# Minibinder design against a cytoplasmic protein from Ignavibacteria

Target sequence: MCGKTVHAQDAAKVAPDKVKVLFDNDKVRVLDFKFKPGEKTGMHSHPEYILYVLNGGTSKTTLSNGKTSEMTTKAGEVRWNEAVTHDNENIGKTEIHALVIELKTPTKK

Starting binder: MKTYKIKNDEDFEEFMDEILEILKEKMDDEDAREVYKIIRKIFEVMRKKRDLVSFFAELKQAIV

Predicted structure:
């Protein structure tokens, strides 16, 4: 059996019908996230990542501590994001489609 | 954290420059440039409207 953390928090394991792994090497993993109005991803974790929006929408994000926020995105938007554990729900009227580019390289300062 | 809207080639290059600078702050120059190249290729494919599934299949074979 692989490590314990992969079971509970890996987006591709939590939501295999909404998340596809497009690329995975020792530096970067690229996930394709696609979810329709009313769908939820389930609670999952990302390391530091870049979000690239292919088709926008409005999502409600729930953090592991229960805090929620709403975010509206549009195609062509790009964001750098800190590591997070969250659940995303599509509360809008359009299918959300985005790439999540996870950075595996340890940060140095 | 900044949100970028990439509408044209100038926006794309500005974003890619920012990505490289952030990567250099977080990792040594060699790793930063390697990750930058991967990210840049991904965005070039997306902006040219090529098939991402085919692209990643080819990339996986070429790199790892």
């Amino acid at each position: 059996m692989c490590g314990k953390t992969v079971h509970a928090q890996d987006a591709a394991k939590v939501a295999p019908d909404k998340v596809k792994v497009l690329f995975d090497n020792d530096k970067v993993r690229v996930l394709d996230f696609k979810f329709k109005p009313g769908e939820k991803t389930g609670m999952h974790s990302h390391p530091e990542y870049i979000l690239y929006v292919l088709n926008g929408g409005t999502s409600k994000t729930t953090l592991s501590n229960g805090k929620t926020s709403e975010m509206t995105t549009k195609a062509g938007e790009v964001r750098w994001n800190e590591a997070v554990t969250h659940d995303n729900e599509n509360i809008g009227k359009t299918e959300i489609h985005a790439l999540v580019i996870e950075l595996k390289t340890p940060t140095k300062k | 954290m900044k949100t970028y809207k990439i509408k044209n080639d100038e926006d794309f290059e500005e974003f890619m420059d920012e990505i490289l600078e952030i990567l250099k702050e977080k990792m040594d120059d060699e790793d930063a440039r390697e990750v930058y190249k991967i990210i840049r290729k991904i965005f070039e494919v997306m902006r040219k409207k090529r098939d991402l599934v085919s692209f990643f299949a080819e990339l996986k074979q070429a790199i790892v």

All structures and binding changes here are computed predictions, not laboratory measurements.

## Design 1

Q: How would you rate T3P/F43I/I63F as a modification to the starting binder?

A: Beneficial, the prediction says, and this design becomes the incumbent. In the binder's second helix, Phe43 lies against target Tyr52, Val78 and Ile101, whereas the smaller Ile43 keeps only Tyr52. Binder Phe15 now reaches target Ile50, so the reduced bulk may let the helices settle closer. Binder Pro3 retains threonine's contact with target Arg79 but not Glu77, and Phe63 makes no lasting contact. No single substitution can take the credit.

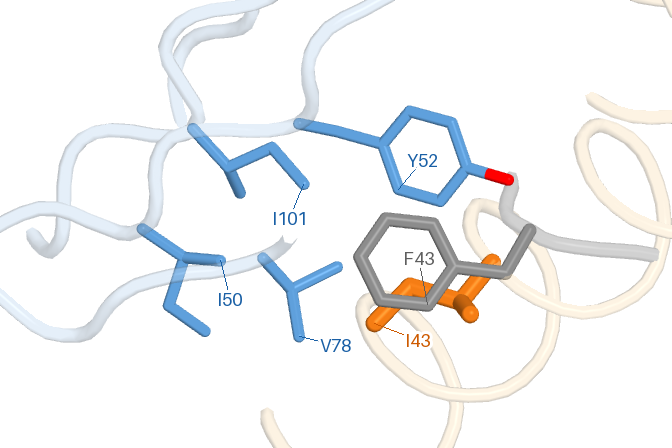
F43I beside target Ile50, Tyr52, Val78 and Ile101, with the old side chain gray, the new one orange and target residues blue. In every panel, a dashed line is a polar contact in that particular model; the description keeps to bonds found in a majority of the models.

## Design 2

Q: Does K2R/K5V/I22H/M46V strengthen or weaken the complex?

A: Neither, by prediction, so the incumbent stays. On the binder's strand, Val5 rests on target Glu77, which lysine only grazed, while Arg2 has no regular partner. Binder His22 replaces isoleucine against target Trp80. The shorter Val46 keeps target Tyr52 and Leu54 but loses Leu99, and binder Lys60 picks up target Phe23. These small gains and losses may cancel.

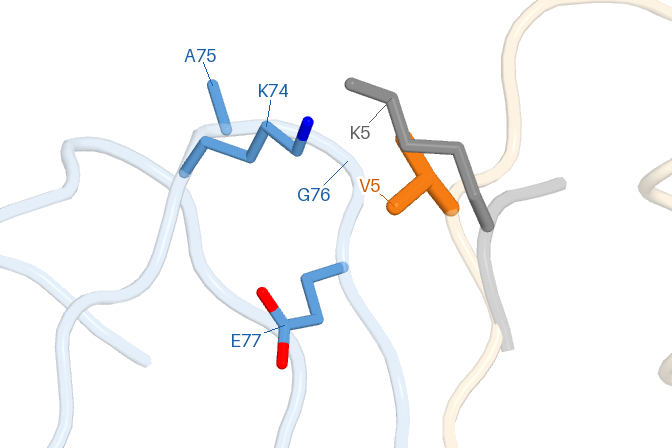
K5V beside target Lys74, Ala75, Gly76 and Glu77.

## Design 3

Q: What does K2R/F15L/I19N/R47N do to recognition of the target?

A: Predicted recognition suffers badly, and the design is dropped. No reliable binding arrangement emerges, so only the old contacts offer clues. In the binder's first helix, Phe15 covers target Ile50 and Val78, and Ile19 covers Ile50 and Trp80. Shrinking one and making the other polar plausibly undermines this hydrophobic patch. Binder Lys2 and Arg47 hardly meet the target, making them less likely causes.

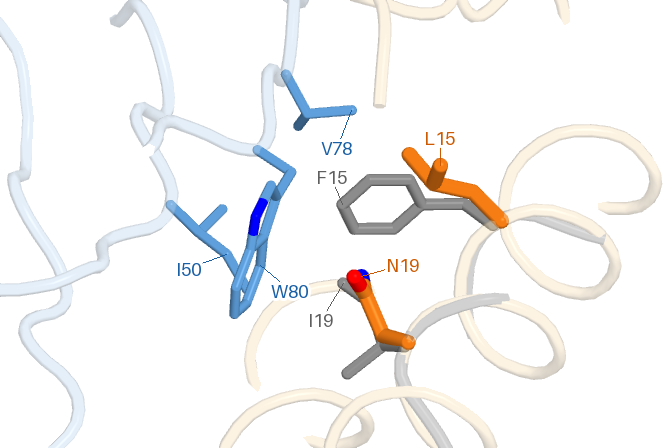
F15L and I19N, laid onto the incumbent's pose, near target Ile50, Val78 and Trp80.

## Design 4

Q: How does I22R rate as a modification?

A: Most likely neutral for predicted binding, leaving the incumbent in place. Binder Arg22, in the first helix, lies against target Trp80 as isoleucine does. Arginine's long stem and flat charged tip both suit an aromatic ring. Together with the earlier histidine, this suggests that the position need not be strictly hydrophobic.

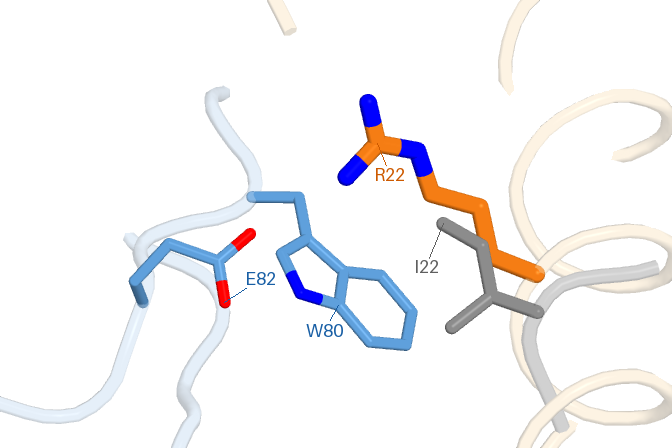
I22R near target Trp80 and Glu82.

## Design 5

Q: Is the complex stronger or weaker with P3S/I42Y/I43W/M46I?

A: It is predicted to be much weaker, and the incumbent stands. Binder Ile42 sits on target Ile101, but Tyr42 instead meets Leu22 and Leu99 and hydrogen-bonds to Asp32. Binder Trp43 only brushes target Tyr52, Ile46 keeps Leu54 while losing Tyr52 and Leu99, and Ser3 loosens from Arg79. Two large rings may push the second helix out of place, a cost the new hydrogen bond does not appear to repay.

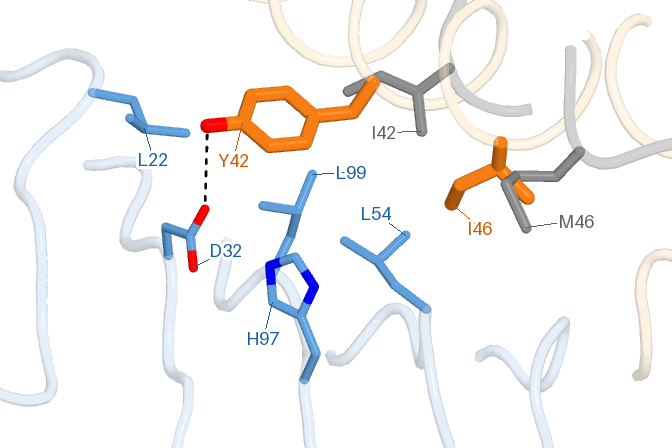
I42Y and M46I, with the old binder laid onto the new pose, near target Leu22, Asp32, Leu54, His97 and Leu99.

## Design 6

Q: How does M1D/Y4N/I38R/F56Y affect recognition?

A: Recognition is expected to fall sharply, with no dependable pose, and nothing is kept. In the incumbent, Met1 rests on target Trp80, Ile38 on Val28 and Phe56 on Leu22. Binder Tyr4 both leans on target Val78 and pairs with its backbone. Asparagine could still make that backbone hydrogen bond, but it offers less packing surface and favors strands less. Every substitution adds polarity at a hydrophobic contact, so blame is hard to assign.

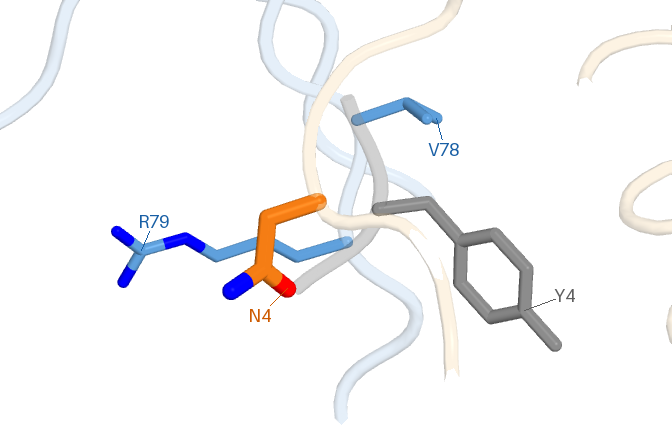
Y4N beside target Val78 and Arg79.

## Design 7

Q: What rating does K5D/I6L/R50I/F56Y deserve?

A: Probably neutral in predicted binding, so the incumbent remains. Binder Leu6 keeps isoleucine's contact with target Val78 and adds Tyr52, while Met46 trades target Leu54 for Ile101. Binder positions 5 and 50 have little or no contact before or after. Tyr56 lies on target Leu22 as phenylalanine does, suggesting that F56Y was not the main problem in design 6.

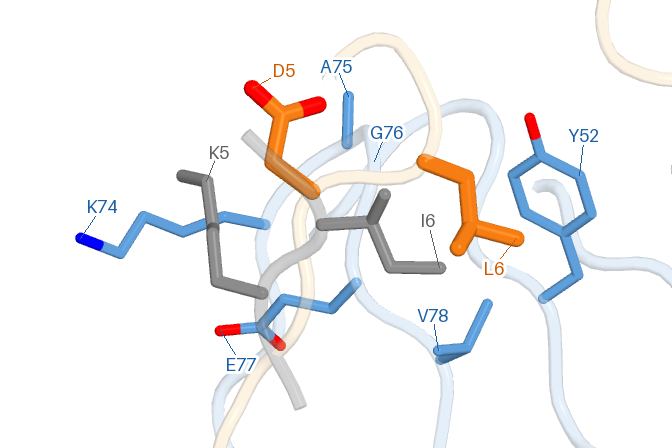
I6L and K5D near target Tyr52, Lys74, Ala75, Gly76, Glu77 and Val78.

## Design 8

Q: Does V35I/I39V/M46V/V64G strengthen or weaken the complex?

A: It strengthens the modelled complex, and all four substitutions enter the new incumbent. Along the binder's second helix, Ile35 keeps valine's contact with target Lys27, Val39 eases off Ile50, and Val46 holds Tyr52 and Leu99 while giving up Leu54. At the binder's end, Gly64 grazes target Asn25, and the backbone of Phe63 gains a hydrogen bond to that residue. Glycine's flexibility may permit this bond, although no substitution is tested alone.

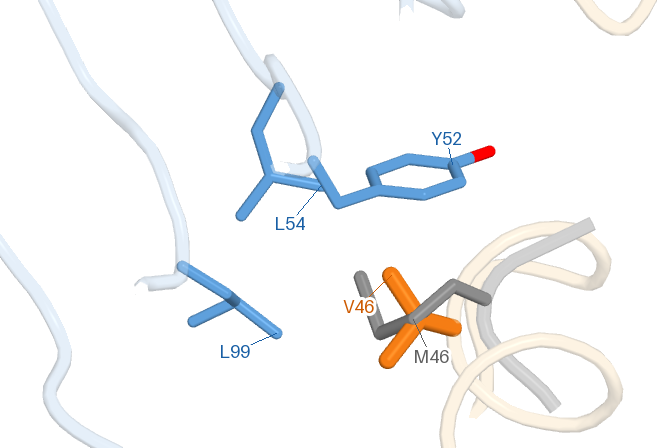
M46V beside target Tyr52, Leu54 and Leu99.

## Design 9

Q: What happens to recognition with I6F/I19L/I42Y?

A: It is predicted to suffer greatly, with no trustworthy pose, and the design is discarded. In the incumbent, Ile6 contacts target Val78 and pairs with the backbone of Gly76, Ile19 covers Ile50 and Trp80, and Ile42 meets Ile101. The replacements are largely hydrophobic too, so shape is the likelier problem. I42Y also appears in design 5, which makes it a suspect without establishing it as the cause.

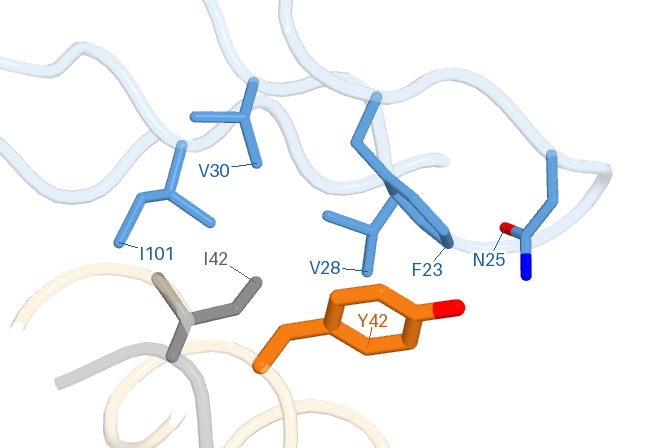
I42Y, laid onto the incumbent's pose, near target Phe23, Asn25, Val28, Val30 and Ile101.

## Design 10

Q: How would you rate V45G as a modification?

A: Highly beneficial for predicted binding, and it is carried into the new incumbent. Binder position 45, in the second helix, makes no sustained target contact as either valine or glycine. Yet binder Phe56, in the third helix, now reaches target Leu99. Glycine usually destabilizes a helix, but removing the side chain here may let the binder's helices repack. The contacts alone do not explain so large a gain.

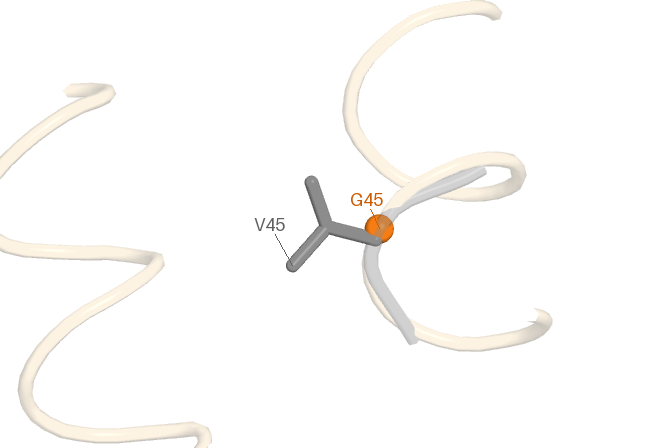
V45G, with no target residue close enough to be drawn.

## Design 11

Q: Does K5V/F55I/K60E make the complex stronger or weaker?

A: The prediction shows little change, and the incumbent holds. Binder Val5 keeps target Glu77 and adds Lys74, position 55 stays off the interface, and Glu60 nearly loses lysine's contact with Phe23. Elsewhere, binder Val46 and Phe56 both lose target Leu99, while Ile35 gains Val28. The even result suggests that the Leu99 contact alone does not account for the benefit of V45G.

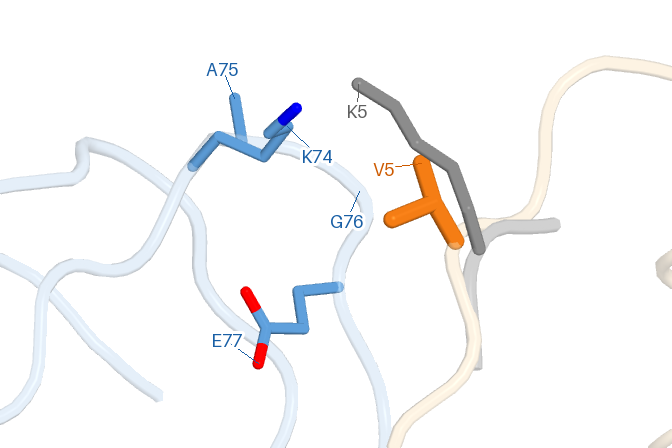
K5V near target Lys74, Ala75, Gly76 and Glu77.

## Design 12

Q: What is the effect of I19L on recognition?

A: Predicted recognition suffers, so isoleucine stays. Binder Leu19 still touches target Ile50 and Trp80, but Phe15, a helical turn away, loses Ile50. Leucine has the same size as isoleucine and branches farther from the backbone, which may disturb how the two binder residues share this patch. The same substitution could have contributed to the decline in design 9.

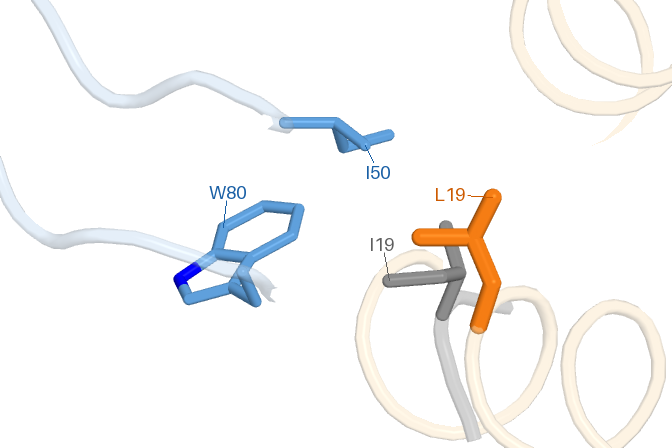
I19L beside target Ile50 and Trp80.

## Design 13

Q: How does K2I/K5D/E34R/F56L rate?

A: Very harmful to predicted binding, and it is not adopted. Binder Phe56 spans target Leu22, Phe23, Val30 and Leu99, whereas Leu56 reaches only Leu22. Binder Asp5 forms a salt bridge with target Lys74, Arg34 swaps glutamate's bridge to Lys27 for one to Asp26, and Ile2 is out of contact. Binder Tyr4, Ile38 and Val46 also lose some packing. Removing the broad ring is a plausible cause, and the new charge pairs do not rescue the design.

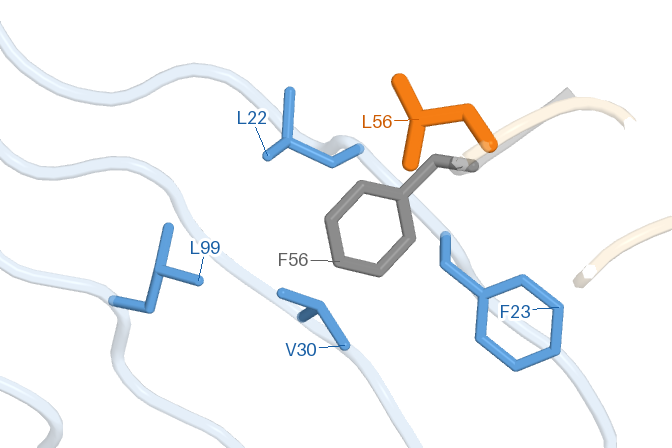
F56L beside target Leu22, Phe23, Val30 and Leu99.

## Design 14

Q: Does L59Y strengthen or weaken the complex?

A: It greatly weakens the modelled complex, so leucine is retained. Binder Tyr59 still meets target Phe23, but binder Phe56 loses Leu99, and Phe63 loses its backbone hydrogen bond to Asn25. The larger side chain probably displaces the third helix, preserving its own contact at the expense of its neighbors'.

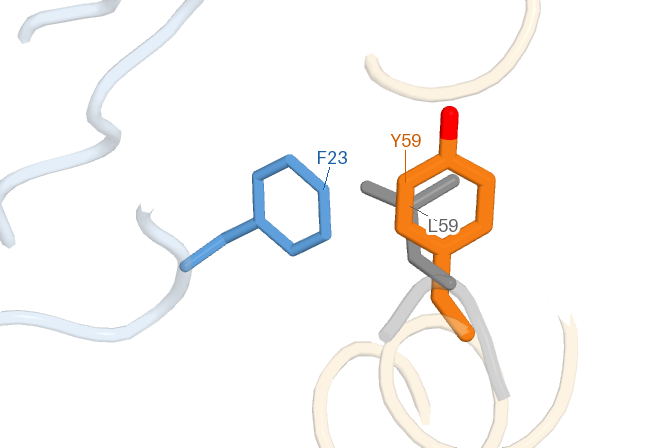
L59Y beside target Phe23.

## Design 15

Q: How does D28S affect recognition?

A: Predicted recognition looks essentially the same, and the incumbent is unchanged. Binder position 28 lies in the loop between the first two helices, where neither aspartate nor serine has a consistent target partner. Both are small polar residues suited to loops, and the charge seems dispensable.

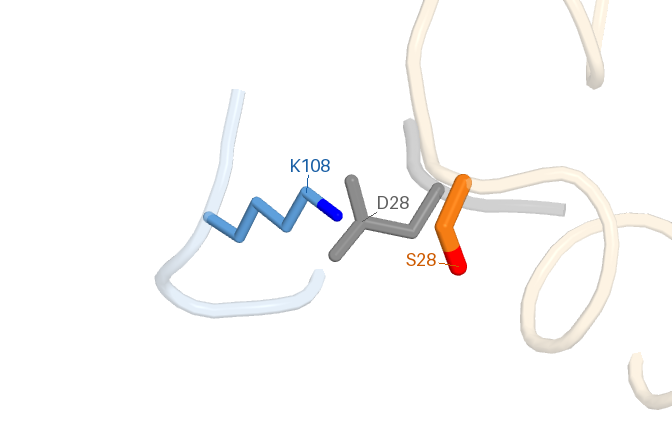
D28S near target Lys108.

## Design 16

Q: How would you rate K5V/D28S/D51S?

A: Most likely harmful to predicted binding, and the incumbent stays. Binder Val5 rests on target Glu77 as lysine does, Ser28 merely skims Lys108, and loop position 51 remains away from the target. The contacts do not explain the loss. Since K5V and D28S both appear in neutral designs, D51S is the natural suspect, perhaps through an effect on the binder's own fold.

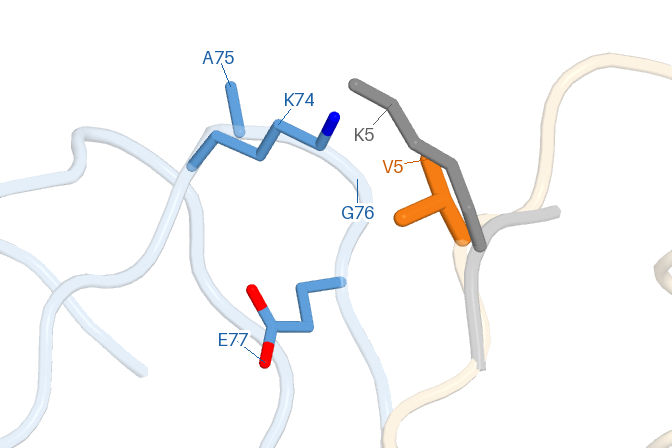
K5V next to target Lys74, Ala75, Gly76 and Glu77.

## The best design

Design 10 is the best overall, with a confidently modelled interface and far better predicted binding than the start. It carries T3P/V35I/I39V/F43I/V45G/M46V/I63F/V64G.

Final binder: MKPYKIKNDEDFEEFMDEILEILKEKMDDEDAREIYKIVRKIIEGVRKKRDLVSFFAELKQAFG

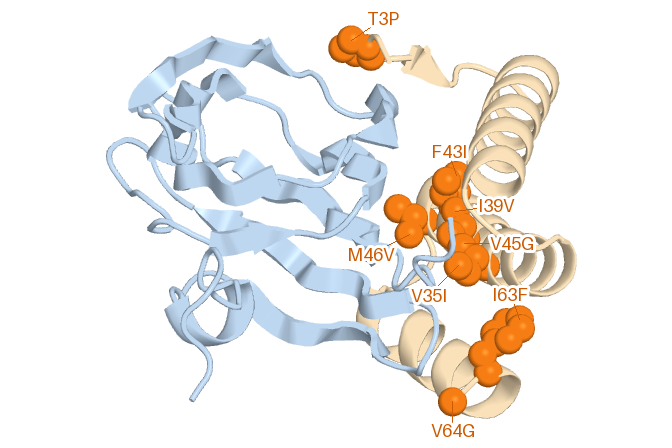
The final complex, with the target pale blue, the binder pale orange and side chains that differ from the start as orange spheres.

## What this target wants

The predictions favor a binder that pairs a short strand with the target's sheet and covers its hydrophobic face with closely fitting side chains. Binder Tyr4 pairs with target Val78, supported by isoleucine or leucine at position 6. Binder Phe15 and Ile19 cover target Ile50, Val78 and Trp80, with isoleucine preferred over leucine at 19. Position 22 accepts varied side chains against Trp80.

In the binder's second helix, the favored designs place compact aliphatic residues at 38, 42, 43 and 46, against target Val28, Ile101, Tyr52 and Leu99. Glycine at 45 helps, apparently indirectly. The third helix does best with an aromatic ring at 56 and leucine at 59 around target Phe23, followed by a backbone hydrogen bond to Asn25. Salt bridges join binder Lys26 to target Glu48, and binder Asp31 and Glu34 to target Lys27.

The predictions argue against tyrosine at binder position 59. Less certainly, because the substitutions come in groups, they also disfavor large rings at 42 and 43, leucine at 56, polar replacements in the hydrophobic contacts at 1, 4, 19 and 38, and trading packing for new polar bonds.